# Mutating a minibinder against a plasmid stabilization protein

The target, a plasmid stabilization protein from unclassified Betaproteobacteria: MPYSVRYKRAAAAEVETAVSRYAQPEINKAPEFVKDLERTESYLRTQPALYQRIDKDIHRAVLRRFPYSLFYVIEQDQVIVLAFMHQHQKALRREELIKH

The starting binder, a 78-residue miniprotein: MSKEELERIIEKIKEAKKEDPEIRKKIEKLLKMPEPARKMIVQLGLASDAYEDLGLTKEQQEGVIKNLDYVIEELKKQ

Structure prediction before any mutation:
């Protein structure tokens, strides 16, 4: 049975910021970025437990073509995305991600 | 969702755009983005409940997303 993917507001805002950045004319990579994110979300819907755990119950899915990661937990039949972060951003501890 | 209900929702969005500068800015930014980016941002709004500012119920928001191409074309007519 597929999982639903939901975003906390902070994570959704981080995705929106990244999408807006890649949509800028001088970069112009938004379609590719969206496709990479959508592919990653598809895997979360079917096999979310296969991605690496970085702390007890928190998983990290890395996009294939862009330097971003989704940090999420699995609660019953839901994937809840806590953060969406560039690989060069400071790593957050579990408690910081839960509060994020 | 009936076409009449969708048209009423579109009119609510147009009214909110006129009445609220922050909503107007968000809509205008979305209309300028490439379609894949626009669809992603709108879908994220539903997934995170960000559309409370527009006064739409979740059912209405889902109807907008299902008919997004039509809604976008109607919003461009202003």
């Amino acid at each position: 049975m597929p999982y639903s993917v939901r975003y906390k507001r902070a994570a959704a805002a981080e995705v929106e910021t990244a999408v807006s950045r890649y949509a800028q004319p001088e970069i112009n990579k938004a379609p590719e970025f969206v496709k990479d994110l959508e592919r990653t979300e598809s895997y979360l819907r079917t096999q979310p437990a296969l991605y690496q755990r970085i702390d007890k119950d928190i998983h990290r899915a890395v996009l294939r073509r862009f330097p971003y990661s989704l940090f999420y937990v699995i609660e019953q039949d839901q994937v809840i995305v806590l953060a969406f972060m560039h690989q060069h951003q400071k790593a957050l501890r579990r408690e910081e991600l839960i509060k994020h | 969702m009936s076409k009449e209900e969708l048209e009423r929702i579109i009119e609510k969005i147009k009214e909110a755009k006129k009445e609220d500068p922050e909503i107007r800015k968000k809509i205008e930014k979305l209309l300028k983005m490439p379609e894949p980016a626009r669809k992603m941002i709108v879908q994220l709004g539903l997934a995170s409940d960000a559309y409370e500012d527009l006064g739409l119920t979740k059912e209405q928001q889902e109807g907008v997303i299902k008919n997004l191409d039509y809604v976008i074309e109607e919003l461009k007519k202003q």

The site spans the target's helical surface and a neighboring strand that carries R6 and Y7. The binder meets it mainly through helix 3: M40 rests against target V34, L37 and E38, I41 against target E16 and V19, and L44 against target Y7 and V15. Binder M33, P34 and P36 line one edge, while binder D49 and E52 engage target R9 at the other.

All structures and binding changes here are computed, not measured. Each trial mutates the incumbent, the best design so far, and is compared with it.

## Trial 1: M40→H/I41→V/K58→I

If M40→H/I41→V/K58→I is engineered into the binder, the target is predicted to find it a looser partner. The variant cannot be placed reliably, so its contacts are unknown. Losing K58 removes a positive charge near target R6, but a polar histidine and a shorter valine may cost more on the nonpolar face of helix 3. The starting design stays.

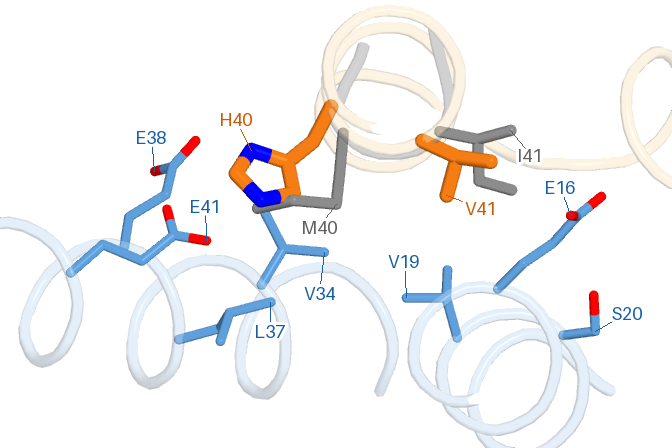
M40→H and I41→V near target E16, V19, V34 and L37, with old side chains in gray, new ones in orange and target residues in blue. In every panel, a dashed line is a polar contact in that particular model; some don't hold up in repeat predictions, and the text doesn't count them.

## Trial 2: K17→Y/M33→E/M40→S

The modelled interaction of the K17→Y/M33→E/M40→S variant loses strength against the incumbent, and no dependable arrangement emerges. Binder K17 lies outside the interface, but M33 leans on target S20 and M40 covers target V34 and L37. Replacing both methionines with polar residues plausibly gives up useful buried surface.

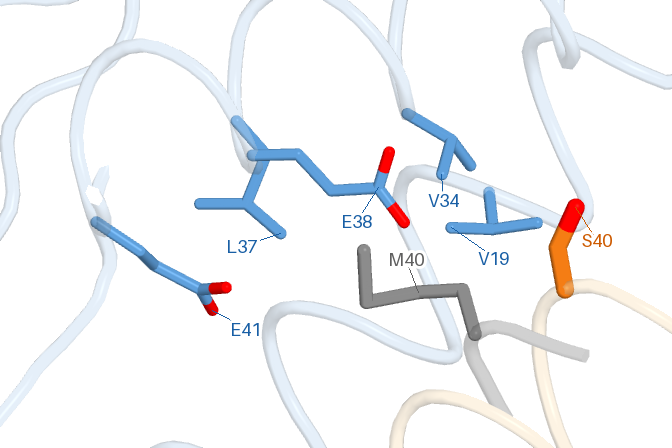
M40→S beside target V34, L37 and E38.

## Trial 3: S48→Q

S48→Q, in helix 3, is predicted to favor binding. The serine only grazes target Y7, R9 and A12. Glutamine hydrogen-bonds to the backbone of Y7 and R9 and lies against A12, so its longer reach and amide tip probably explain the gain. This variant becomes the incumbent.

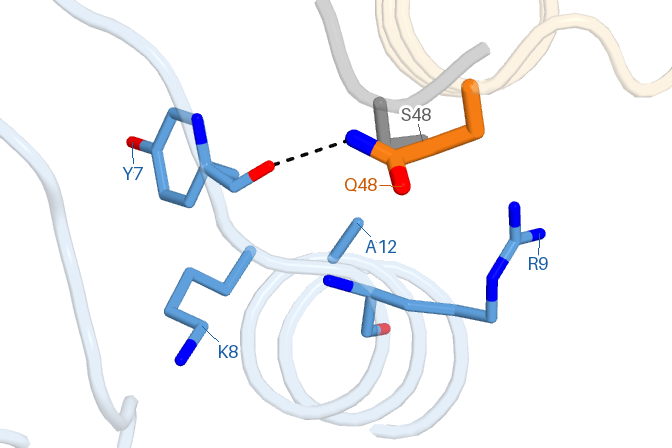
S48→Q with target Y7, K8, R9 and A12.

## Trial 4: A37→V/M40→Y/I41→F

When you put A37→V/M40→Y/I41→F into the binder, predicted affinity falls sharply. Binder A37 sits just within reach of target V19, A30 and V34, and M40 and I41 already meet the target. Enlarging all three may overcrowd the face, though the complex is too uncertain to show a clash or single out a mutation.

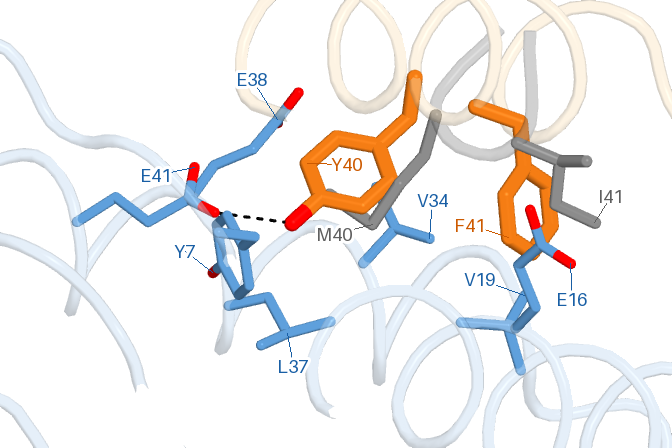
M40→Y and I41→F near target E16, V19, V34 and L37.

## Trial 5: A37→Q/L44→E/Q48→H

With A37→Q/L44→E/Q48→H, the binder's computed hold on the target loosens greatly. No trustworthy binding geometry is found. Glutamate puts a charge where leucine meets target Y7 and V15, which is likely costly. Histidine may also miss the backbone bonds of binder Q48, and position 37 turns larger and polar.

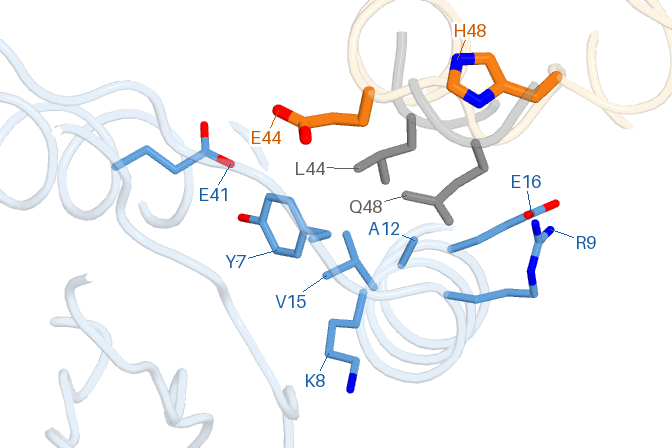
Q48→H and L44→E, laid onto the earlier design's pose, near target Y7, R9, A12 and V15.

## Trial 6: K29→R/M33→L/I41→L

The K29→R/M33→L/I41→L variant is predicted to be a much worse binder than the incumbent. Binder position 29 swaps a hydrogen bond to target S20 for a salt bridge with target E16. The new L33 leaves S20 and only brushes target A23, and binder P36 loses target V34. The new L41 keeps the isoleucine's partners, target E16 and V19. A loosened edge may contribute, but the contacts hardly explain so large a drop.

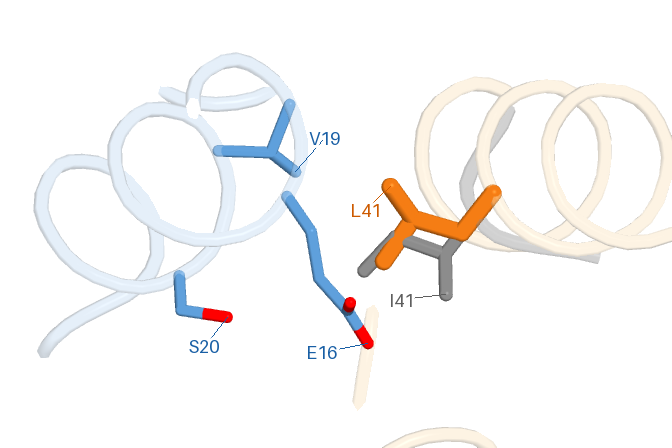
I41→L beside target E16, V19 and S20.

## Trial 7: A37→I/L44→F

Engineer A37→I/L44→F into the binder, and the target is expected to find it a far looser partner. Both mutations stay hydrophobic but add bulk, one facing target V19, A30 and V34, the other target Y7 and V15. A poor steric fit is a reasonable guess, with no reliable structure to confirm it.

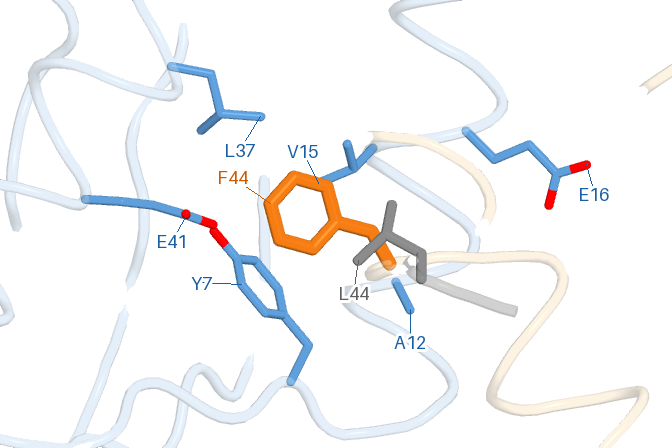
L44→F near target Y7, A12, V15 and E16.

## Trial 8: M40→F/E62→K

The predicted interaction of the M40→F/E62→K variant gains strength over the incumbent. Phenylalanine keeps the methionine's contacts with target V34, L37 and E38 and extends to target E41. Nearby, binder M33 reaches target V19, binder A37 meets target A30, and binder P36 shifts from target V34 to K35.

Binder position 62 makes no lasting contact before or after. The broad ring is therefore the likelier cause, although the charge reversal could matter too. Both mutations carry forward.

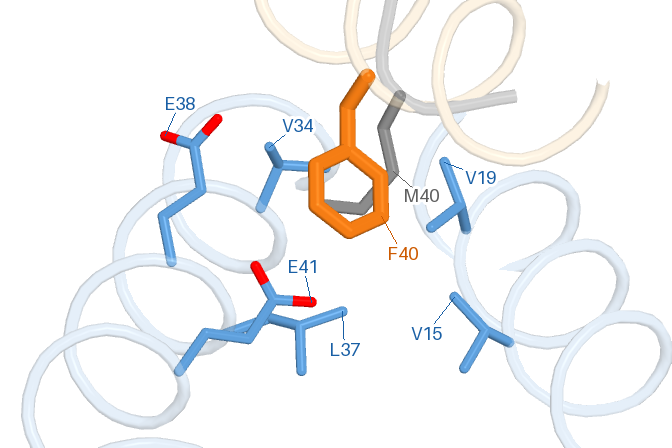
M40→F with target V34, L37, E38 and E41.

## Trial 9: Q48→S

Q48→S is predicted to disfavor binding. Serine still touches target Y7 but gives up the glutamine's hydrogen bonds to Y7 and R9 and its contact with A12. The backbone of binder L46 and A47 picks up bonds to the target strand, while binder M33, P34 and P36 lose contacts at the opposite edge. The exchange apparently doesn't pay, and Q48 stays.

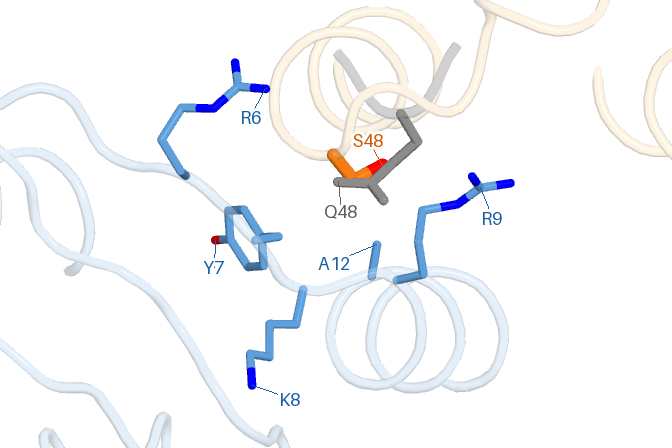
Q48→S near target R6, Y7, R9 and A12.

## Trial 10: E35→W/P36→D/I41→H

Put E35→W/P36→D/I41→H into the binder and computed affinity falls steeply, with no convincing placement on the target. A bulky tryptophan replaces a glutamate that skims target P31, and aspartate replaces the proline lying against target P31 and K35. Histidine brings polarity to the spot facing target V19. Any of these could be responsible.

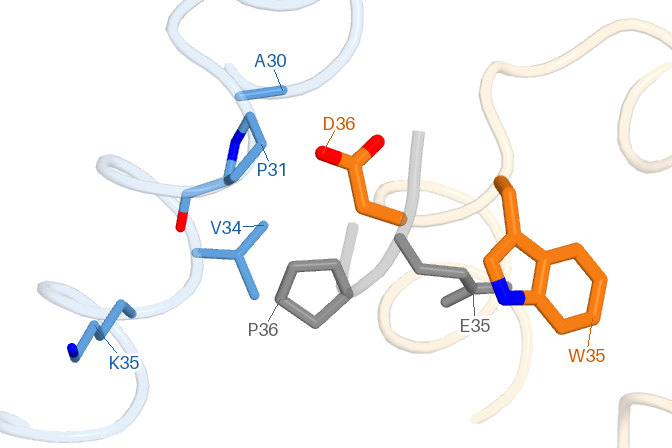
P36→D and E35→W beside target A30, P31, V34 and K35.

## Trial 11: E7→D/Q48→S/Q61→M

With E7→D/Q48→S/Q61→M, the modelled hold tightens greatly. This time binder S48 rests against target Y7 and keeps a backbone hydrogen bond to target R9. The backbone of binder A47 bonds to target R6 and Y7, and binder D49 gains a salt bridge with R6. Binder P36 and A37 lose their contacts.

Q48→S alone loses against this same incumbent, even with the A47 bonds, so the companion mutations appear to matter. Yet neither binder position 7 nor 61 holds a contact with the target. They may subtly shift how the binder sits, but the contacts don't reveal how. All three mutations enter the new incumbent.

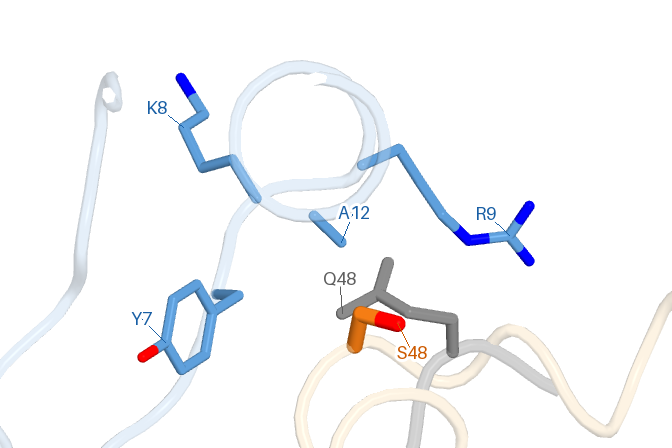
Q48→S with target Y7, K8, R9 and A12.

## Trial 12: I23→F/F40→A/D49→E

The I23→F/F40→A/D49→E variant is a worse binder than the incumbent in the prediction. Alanine reaches only target V34, abandoning L37, E38 and E41. Binder E49 preserves the aspartate's links to target R6 and R9, and position 23 stays out of the interface. The missing ring is the simplest explanation, though binder A47 also loses its bond to R6.

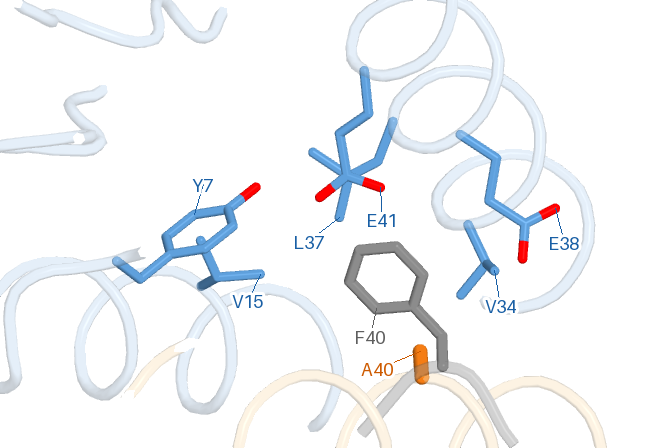
F40→A facing target V34, L37, E38 and E41.

## Trial 13: L44→S

If L44→S is engineered into the binder, the target is predicted to find it a much looser partner. Leucine nestles among target Y7, A12 and V15, whereas serine keeps hold of none of them. Binder F40 picks up V15, evidently without making up the loss. As a lone mutation, this is direct evidence for the leucine's importance, probably as a hydrophobic anchor.

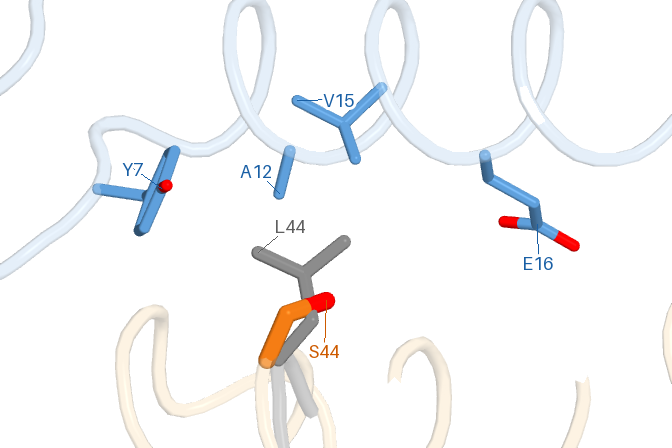
L44→S near target Y7, A12, V15 and E16.

## Trial 14: L44→P/L46→Q/A47→M

The computed interaction of the L44→P/L46→Q/A47→M variant loses a great deal of strength, and its position on the target is unresolved. Proline removes the leucine side chain and is likely to distort helix 3. Methionine adds bulk where binder A47 draws close to target R6 and Y7. Binder L46 has only a glancing contact with R6 to lose.

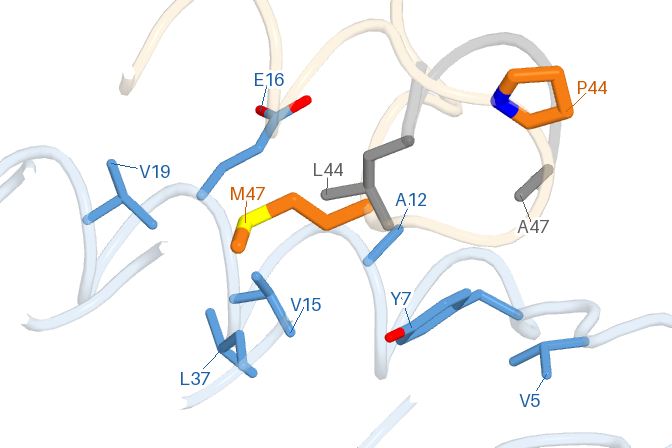
A47→M and L44→P, laid onto the earlier design's pose, near target V5, Y7, A12 and V15.

## Trial 15: L44→F/A47→G/A50→F

L44→F/A47→G/A50→F is predicted to strongly disfavor binding. Binder F44 keeps the leucine's partners and adds target E16, but G47 loses the backbone bonds to target R6 and Y7, and F50 loses a faint contact with target R9. Binder F40 shifts from target E41 toward V15 and V19. The larger ring or the flexible glycine may unseat the binder from the strand: touching more residues need not mean a better fit.

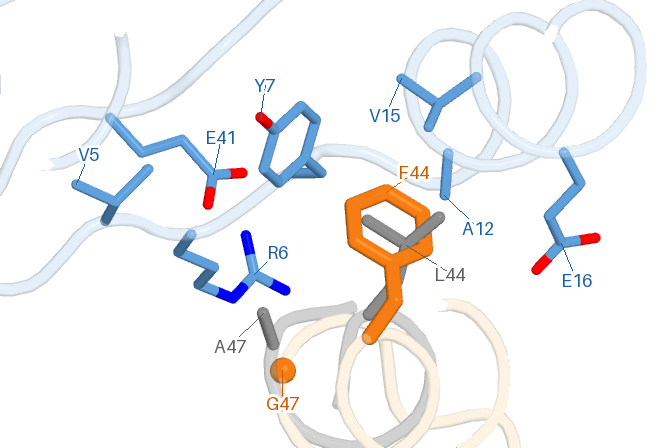
L44→F and A47→G with target R6, Y7, A12, V15 and E16.

## Trial 16: E22→K/P34→D/F40→M

When you put E22→K/P34→D/F40→M into the binder, expected affinity falls. Methionine retains target V34, L37 and E38 but not E41. Binder D34 only skims target N28 and P31, where proline sat snugly against P31, and binder L44 loses target A12. Binder position 22 is away from the interface. The result fits a preference for phenylalanine at 40, though the lost proline may share the blame.

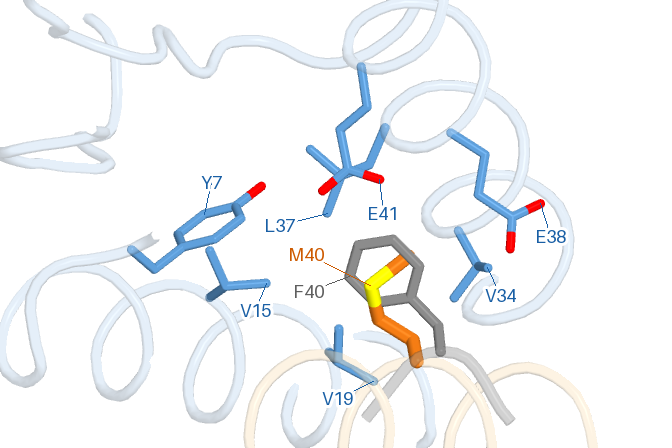
F40→M beside target V34, L37, E38 and E41.

## Trial 17: L46→P/D53→S

With L46→P/D53→S, the predicted hold loosens markedly. Serine removes the salt bridge from binder D53 to target R9, and binder S48 and D49 also lose their backbone bonds to R9. Binder L46 scarcely meets the target, but proline there could bend the end of helix 3. Either mutation might undo the grip on R9, and the incumbent stays.

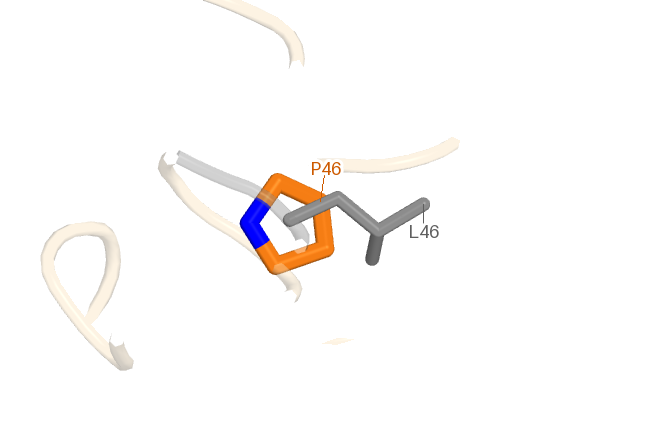
L46→P, with no target residue close enough to be drawn.

## The final design

The best design overall comes from trial 11: MSKEELDRIIEKIKEAKKEDPEIRKKIEKLLKMPEPARKFIVQLGLASDAYEDLGLTKEQMKGVIKNLDYVIEELKKQ

It differs from the start by E7→D/M40→F/Q61→M/E62→K, with position 48 back at serine. It is predicted to bind far better than the starting design, through a confidently modelled interface.

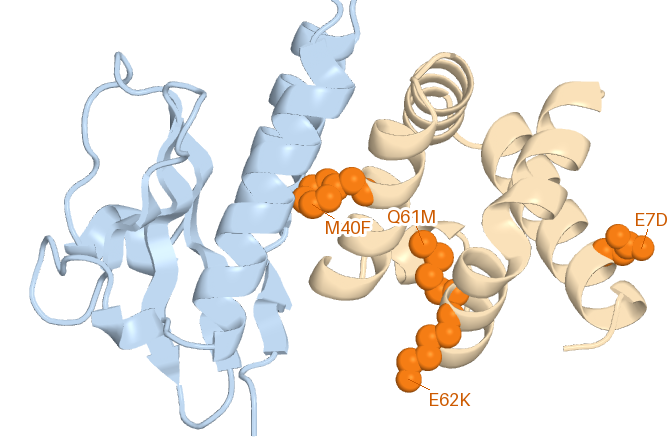
The final complex, with the target in pale blue, the binder in pale orange and side chains that differ from the start as orange spheres.

## What this target wants from a binder

The predictions favor a well-fitted hydrophobic face on binder helix 3. Leucine at 44, against target Y7, A12 and V15, has the clearest support, since every variant replacing it fares much worse. Phenylalanine looks best at 40, spanning target V34, L37, E38 and E41, and isoleucine at 41, against target E16 and V19, though neither position is tested alone. Binder M33 and P34 cover the edge at target V19, S20 and P31.

At the other end, the predictions favor close backbone contact and complementary charge. A small alanine at binder 47 bonds through its backbone to target R6 and Y7, while binder D49 and D53 form salt bridges with target R6 and R9, respectively. Position 48 depends on context: glutamine wins as a single change, but serine belongs to the best design, alongside binder D7 and M61.

The modelled results argue against polar or charged residues at binder 40, 41 and 44, extra bulk at 37 or 44, and proline at 44 or 46 within helix 3. Most of these warnings come from combined mutations, so they are less certain than the case for keeping L44.